# Minibinder mutations against Kluyveromyces lactis cofilin

Target, cofilin from Kluyveromyces lactis: MSRSGVAVADESLNAFNDLKLGKKYKFILYALNDSKTEIIVKETSAEQDYDKFLEQLPENDCLYAVYDFEYELGNNEGKRSKIVFFTWSPDTAPVRSKMVYASSKDALRRALNGVSSDIQGTDFSEVAYESVLEKVSRAAGSH

Starting minibinder: MSLTEEFWKEVRKYFTKKEIDSIMKEAEKEYKEYIKNGKDPMSFESFEMYTFYLKFDEKIDSQ

Here is the predicted structure of the unmutated complex.
């Protein structure tokens, strides 16, 4: 394993661009491969229901995700969307998994241009729709 | 508690203070060589965390 961190698979970057530019996916789930040397696409989805996205977050393991998070402006200006990056690291995940995902986050995150908000989740309350909405709306209205 | 704070809490469970100090000195030296590449390097903080993960992984595999 390289001391310069885990690699990001070309497919992981291609999927992100399909979400960001092509609007092909609503969300992407990323995982480390079995040898923990590369961040790969675990799943892509066009599913629009945020609760269905949450159902895909494992209770006992880590992953990263990006979500094209759509929300309404309060003055009839229509909807906006912001790309949200998730680090999912539940307390019940294996320690080795929690450590490798915490230390590998920067490798993926710095390769993804156009992410508006970063969310760290250790339980579902931290990634609930209203929690994410508050953070996305605050970021849009301030720094 | 942030994920970074949790990471270091776990490191302190598996390494002595002496081991941590030694690994940090090694990471600082290696980081200086790493950033000479100049191709979008990770921060020292991220590089340091990854160095400790590799040492942790190696330690667990040896048990």
């Amino acid at each position: 394993m390289s001391r310069s961190g885990v690699a990001v698979a070309d497919e992981s970057l291609n999927a992100f661009n399909d979400l960001k530019l092509g609007k092909k996916y609503k969300f992407i789930l990323y995982a480390l491969n079995d040898s923990k040397t590369e961040i790969i696409v675990k799943e892509t989805s066009a599913e629009q229901d945020y609760d269905k996205f949450l159902e895909q977050l494992p209770e006992n393991d880590c992953l990263y995700a990006v979500y094209d998070f759509e929300y309404e402006l309060g003055n009839n200006e229509g909807k906006r969307s912001k790309i949200v990056f998730f680090t999912w690291s539940p307390d019940t995940a294996p320690v080795r998994s929690k450590m490798v995902y915490a230390s590998s986050k920067d490798a993926l995150r710095r390769a993804l241009n156009g992410v508006s908000s970063d969310i760290q989740g250790t339980d579902f309350s931290e990634v609930a729709y209203e929690s994410v909405l508050e953070k996305v709306s605050r970021a849009a209205g301030s720094h | 508690m942030s994920l970074t704070e949790e990471f270091w809490k776990e490191v302190r469970k598996y390494f002595t203070k002496k081991e941590i100090d030694s690994i940090m000195k090694e990471a600082e030296k290696e980081y200086k060589e790493y950033i000479k590449n100049g191709k979008d390097p990770m921060s020292f903080e991220s590089f340091e965390m990854y160095t400790f993960y590799l040492k942790f992984d190696e330690k667990i595999d040896s048990q």

Every structure here, like every gain, loss or lack of change in affinity, is computed rather than measured.

## 1. D40W and F56E

With D40W and F56E, predicted affinity decreases sharply. In the starting binder, loop residue Asp40 forms a salt bridge and a backbone hydrogen bond with cofilin's Arg110, while Phe56 in helix 3 rests against cofilin's Arg96 and Met99. The mutant cannot be placed reliably on the target, so its contacts are unknown.

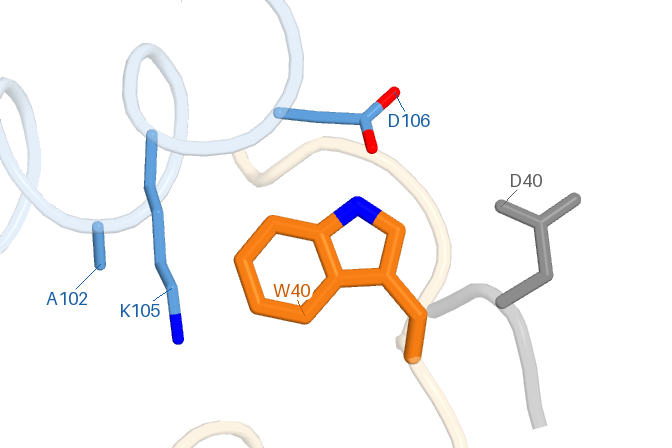
D40W near target Ala102, Lys105 and Asp106 (blue), with the old binder overlaid on the new pose, the old side chain gray and the new one orange. The close-ups each come from a single predicted structure, whose polar contacts are dashed; a bond that most other predictions lack is treated as absent in the text.

## 2. L3N and F56M

L3N with F56M leaves predicted affinity about level. In helix 1, Leu3 touches target Thr87, Ser89 and Gln120, whereas Asn3 finds no lasting partner. The binder shifts, but Met56 still meets target Arg96 and Met99, suggesting that a flexible hydrophobic side chain can cover the same surface in this pose.

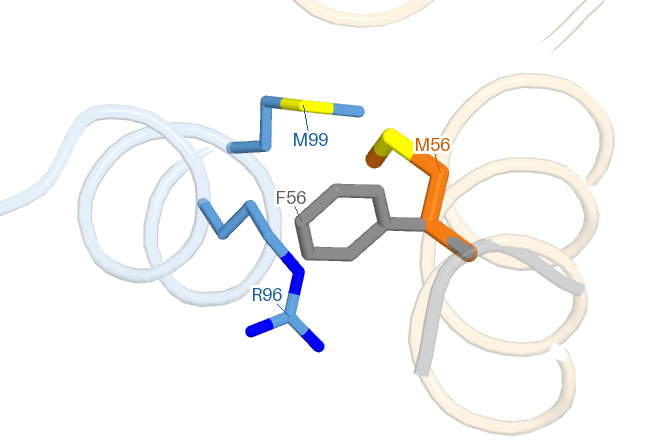
F56M beside target Arg96 and Met99, with the old binder overlaid on the new pose.

## 3. L3F and D57L

The L3F, D57L mutant is expected to be a weaker binder. Phe3 keeps leucine's partners and adds a backbone hydrogen bond to target Gln120, while Leu57 gives up a salt bridge to target Arg96. Either the added bulk or the change beside the arginine could be responsible.

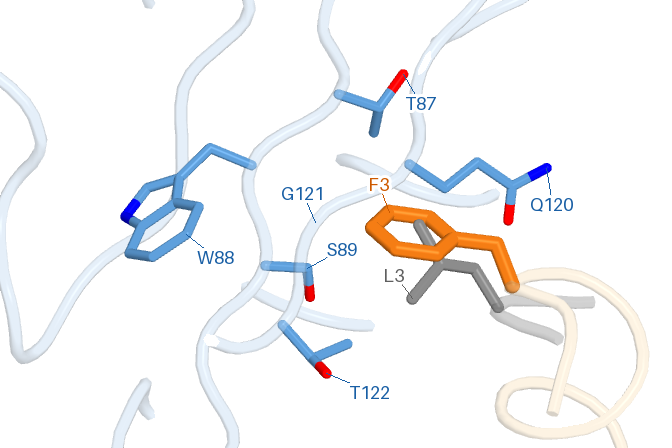
L3F among target Thr87, Ser89 and Gln120.

## 4. L3N, V11L and Y53Q

Combining L3N, V11L and Y53Q decreases predicted affinity. Asn3 hydrogen-bonds to target Gln120, Leu11 reaches target Met99, and Gln53 adds a hydrogen bond to target Ser103. However, the binder's Phe7 and Tyr50 both leave that serine, so the new polar contacts may not repay the lost aromatic packing.

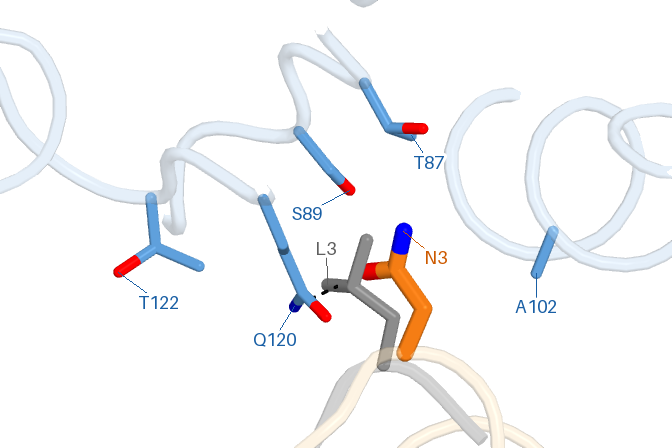
L3N near target Thr87, Ser89 and Gln120.

## 5. L3E and F56Y

L3E and F56Y are expected to make a much weaker binder. Glu3 gains a hydrogen bond to target Thr87 and a salt bridge to target Lys105, and Tyr56 keeps phenylalanine's partners. The cost may come from partly burying polar groups, or from binder Met49 and Tyr50 losing target Ala102 and Ser103, respectively.

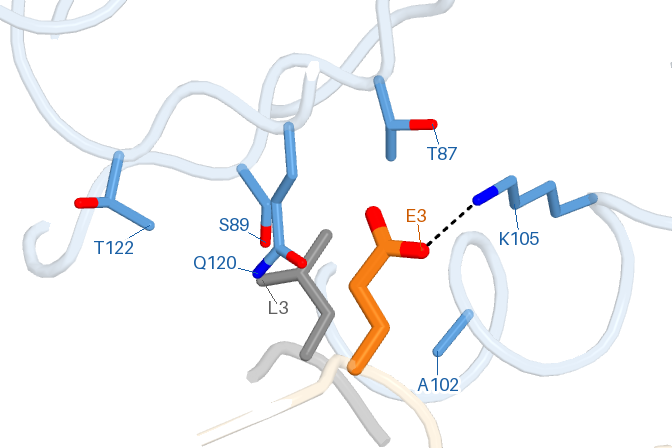
L3E with target Thr87, Lys105 and Gln120.

## 6. F56M and I60V

Predicted affinity decreases steeply with F56M and I60V. Both helix 3 positions lose their packing against target Arg96, and binder Leu3 moves from its usual partners to target Lys98 and Ala102. F56M is tolerated in mutant 2, which casts suspicion on the shorter Val60 or on the combination.

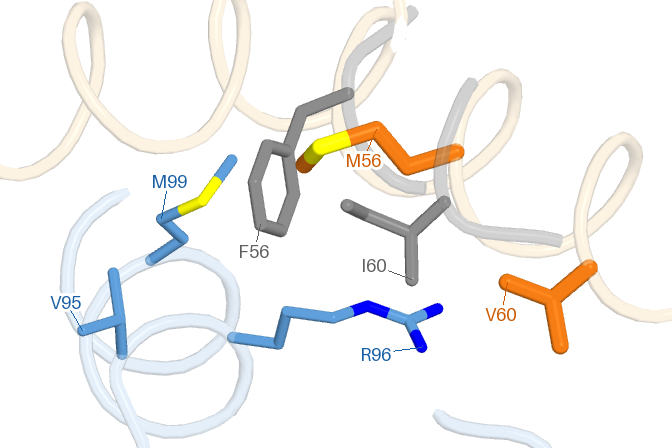
F56M and I60V facing target Val95, Arg96 and Met99.

## 7. S2E and I60N

S2E plus I60N brings a large decrease in predicted affinity. Position 2 only grazes target Gln120 before and after, while Asn60 loses isoleucine's packing against target Arg96. Together with mutant 6, this hints that a bulky hydrophobic residue suits position 60, though neither mutant isolates it.

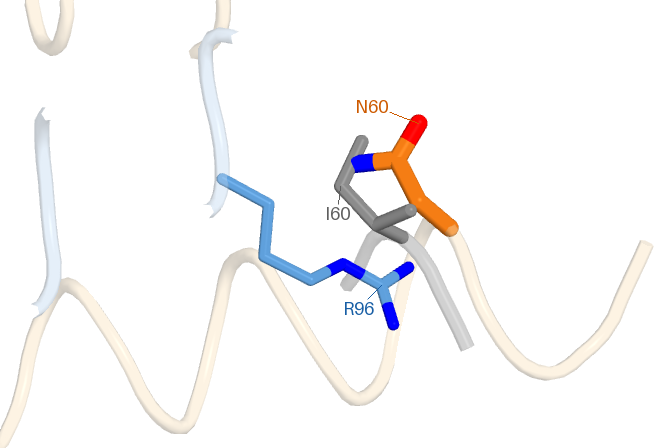
I60N beside target Arg96.

## 8. Y34S and D61Y

Carrying Y34S and D61Y, the design is expected to be a weaker binder. The small Ser34 in helix 2 hardly reaches target Ser4. Tyr61 trades a salt bridge with target Arg96 for packing, and may crowd out binder Phe56 and Ile60, which both lose that arginine.

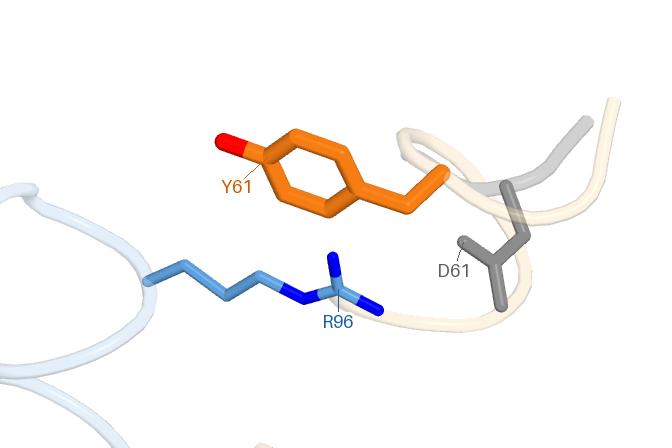
D61Y next to target Arg96.

## 9. E10I and Y53G

Predicted affinity holds roughly steady with E10I and Y53G. Ile10 lies against target Val95 and Met99, as glutamate does, while Gly53 forfeits the ring's contacts with target Met99 and Val100. A better hydrophobic match at position 10 may offset that loss. The starting design remains the running best.

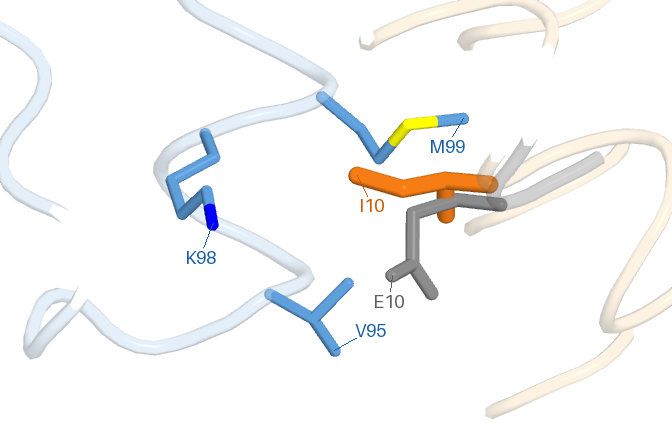
E10I facing target Val95, Lys98 and Met99.

## 10. E10W and M42K

E10W together with M42K decreases predicted affinity. Trp10 reaches no partners beyond target Val95 and Met99. In the binder's loop, Met42 touches target Ser4, but Lys42 lies against target Arg110, where the two positive charges plausibly repel.

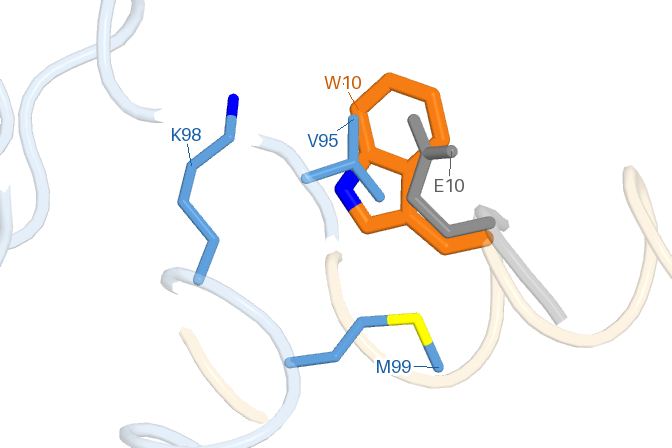
E10W beside target Val95, Lys98 and Met99.

## 11. D40E, F47Y and K55D

The mutant with D40E, F47Y and K55D is expected to be a far weaker binder. Glu40 keeps the salt bridge to target Arg110, while target Arg3 gains a backbone hydrogen bond from Tyr47 and a salt bridge from Asp55. Losses on the target helix may outweigh these additions: binder Phe7 leaves Ala102 and Ser103, and binder Tyr50 also leaves Ser103.

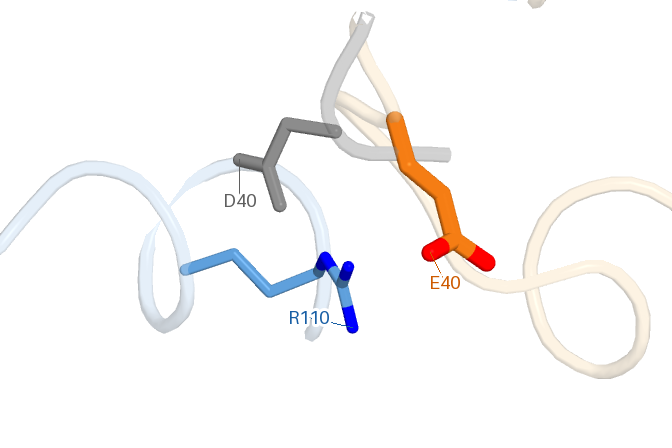
D40E beside target Arg110.

## 12. L3A, E10I and D40N

With L3A, E10I and D40N, predicted affinity increases. Ala3 loses target Thr87 and Ser89, but its small size may let the binder's backbone approach: both it and Thr4 make backbone hydrogen bonds to target Gln120. Ile10 puts a nonpolar side chain against target Val95, Lys98 and Met99. Asn40 keeps the backbone hydrogen bond to target Arg110 without the salt bridge. The contributions cannot be separated, and all three mutations enter the running best.

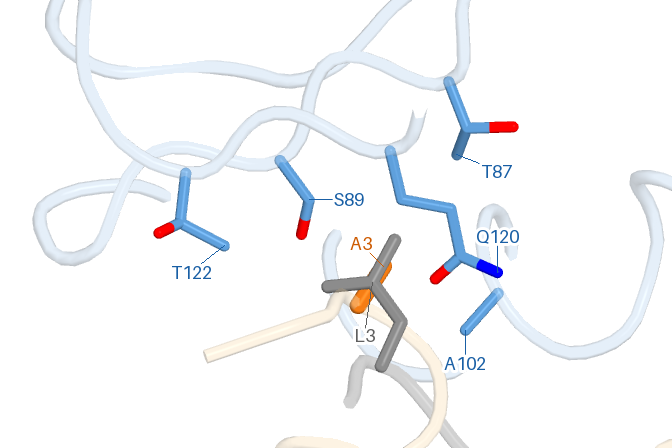
L3A near target Thr87, Ser89 and Gln120.

## 13. A3L and D57E

A3L and D57E make little difference to predicted affinity. Leu3 regains target Thr87 and Ser89, while binder Thr4 loses hydrogen bonds to target Lys105 and Gln120, possibly an even trade. Glu57 preserves the salt bridge to target Arg96. Neither mutation is kept.

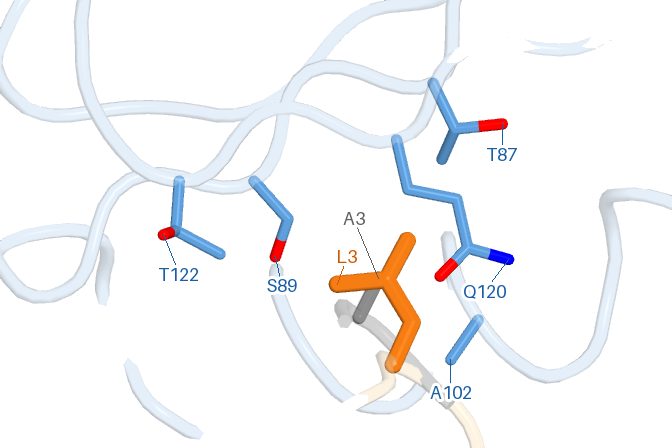
A3L among target Thr87, Ser89 and Gln120.

## 14. S2T and A3S

The S2T, A3S mutant is expected to bind about as well as the running best, which stays in place. Thr2 touches target Gln120 as serine does, and Ser3 exchanges packing on that glutamine for another hydrogen bond. This polar edge seems to accept either arrangement.

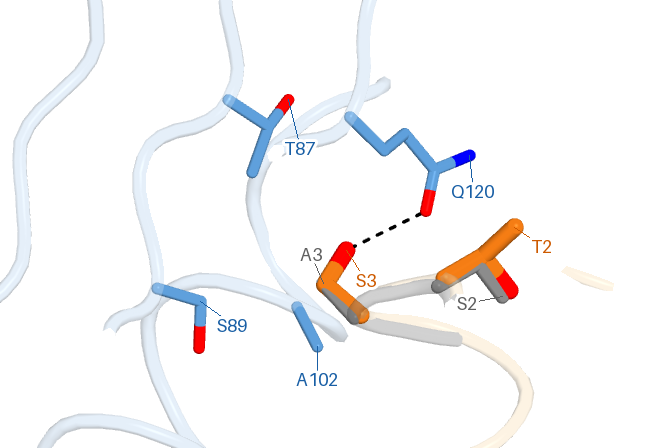
A3S and S2T near target Thr87, Ser89 and Gln120.

## 15. A3L and P41N

A3L with P41N is expected to give a stronger binder, and both are carried forward. Leu3 adds packing on target Thr87. Asn41 only brushes the target, but its neighbor Met42 now settles against target Gly5 and Val6. Since A3L is part of a neutral pair in mutant 13, removing proline may be helping the loop adjust, although P41N is not tested alone.

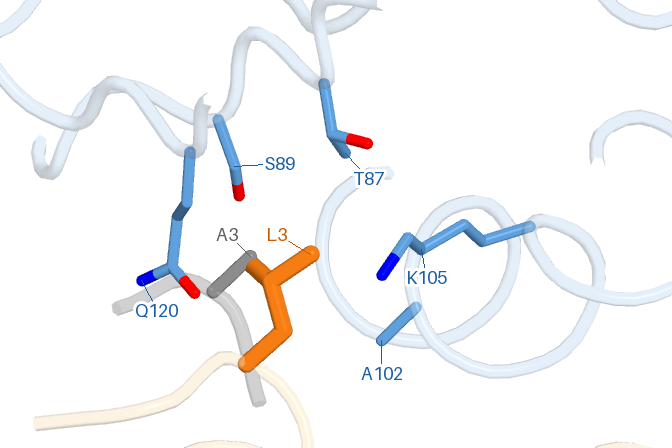
A3L with target Thr87, Lys105 and Gln120.

## 16. M49S and F56I

Predicted affinity decreases greatly with M49S and F56I. Ser49 keeps target Ser103 but loses Ala102. Phe56 spans target Val95, Arg96 and Met99, whereas Ile56 reaches only Met99. Both mutations thin the hydrophobic cover on the target helix, a likely source of the loss.

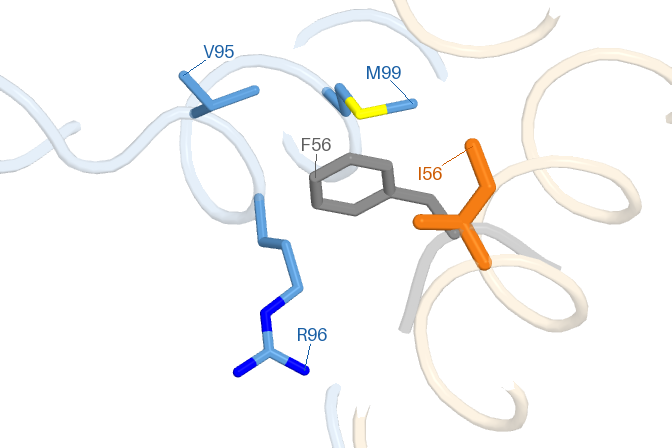
F56I facing target Val95, Arg96 and Met99.

## 17. I10K, K29E and L54K

I10K, K29E and L54K are expected to yield a weaker binder. Lys10 still meets target Val95 and Met99, but brings a charge to this nonpolar patch. Lys54 comes just within reach of target Arg3, another positive residue, and position 29 stays off the interface. Either lysine could be unfavorable.

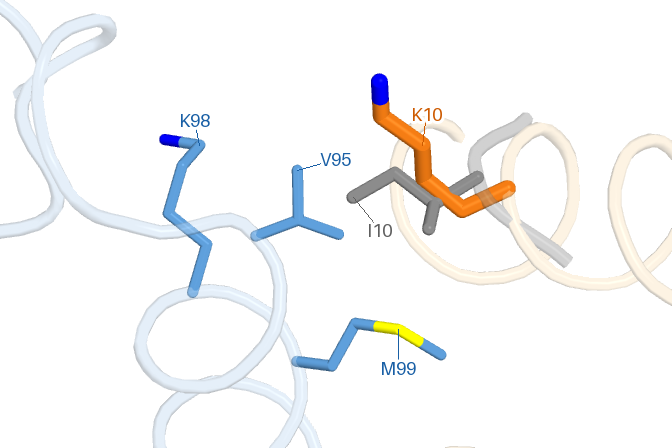
I10K beside target Val95, Lys98 and Met99.

## 18. N40T and D57V

With N40T and D57V, predicted affinity increases slightly, making this the running best. Position 40 remains at the fringe of target Arg110. Val57 gives up the salt bridge to target Arg96, and binder Ile60 loses its packing there too. The contacts do not explain the small gain.

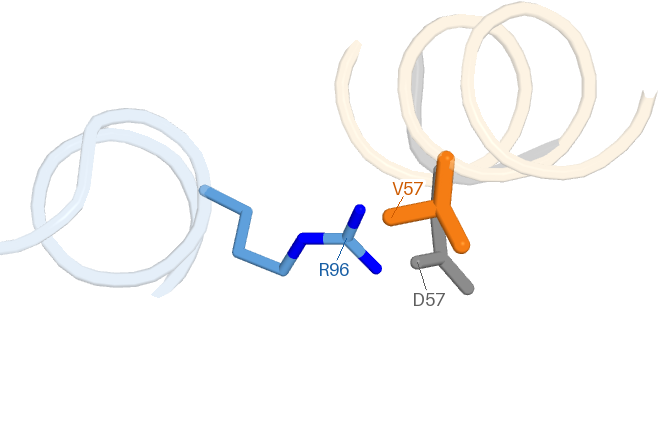
D57V near target Arg96.

## 19. L3Q and E48L

L3Q and E48L decrease predicted affinity. Gln3 adds hydrogen bonds to target Thr87, but binder Met1 loses its backbone hydrogen bond to target Gln120 and binder Tyr34 leaves target Ser4. Position 48 has no stable target partner in either form, so any effect of leucine there is probably indirect.

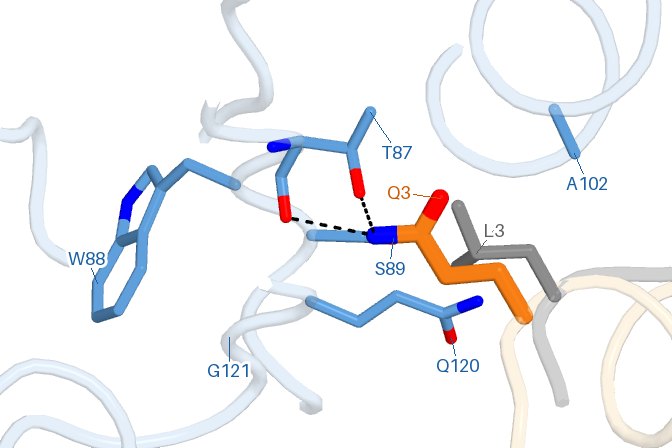
L3Q among target Thr87, Ser89 and Gln120.

## The final design and what the predictions favor

Mutant 18 is the overall best: MSLTEEFWKIVRKYFTKKEIDSIMKEAEKEYKEYIKNGKTNMSFESFEMYTFYLKFVEKIDSQ

It carries E10I, D40T, P41N and D57V, with Leu3 restored, and is expected to be a much stronger binder than the starting design. Its interface is modelled with confidence.

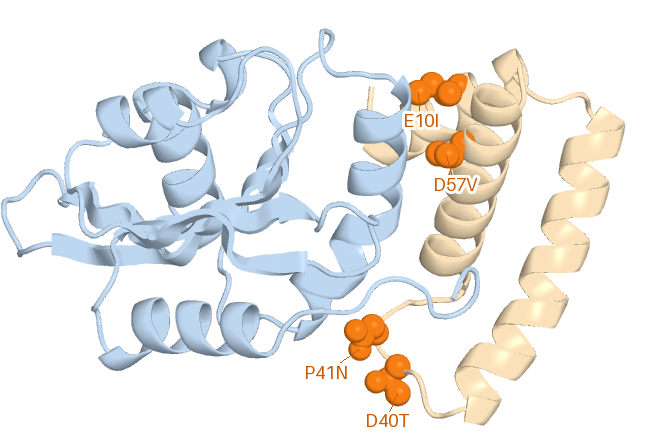
The final complex, with the target pale blue, the binder pale orange and side chains that differ from the start as orange spheres.

Because the mutations come in groups, preferences at single positions are inferences. The predictions favor hydrophobic and aromatic cover over cofilin's helical surface from Val95 to Ser103, supplied by binder Phe7, Ile10, Met49, Tyr50, Tyr53 and Phe56. Isoleucine is the best-supported choice at position 10 and phenylalanine at 56, while the ring at 53 is dispensable in one pairing.

At the edges, they favor leucine or a small residue at binder position 3, with a backbone hydrogen bond to target Gln120. They also favor neutral polar residues at 40 and 41, with Met42 against target Gly5 and Val6. Binder Asp61 retains a salt bridge to target Arg96, and binder Glu26 pairs with target Arg3, but the bridges from positions 40 and 57 can go. Binder Ile60 appears worth keeping even though its direct contact does not persist.

The predictions disfavor lysine on the nonpolar patch or beside cofilin's arginines, and shrinking positions 49 or 60 along with 56. They also give little reason to add hydrogen bonds or salt bridges at the rim when packing on the central helix is lost in exchange.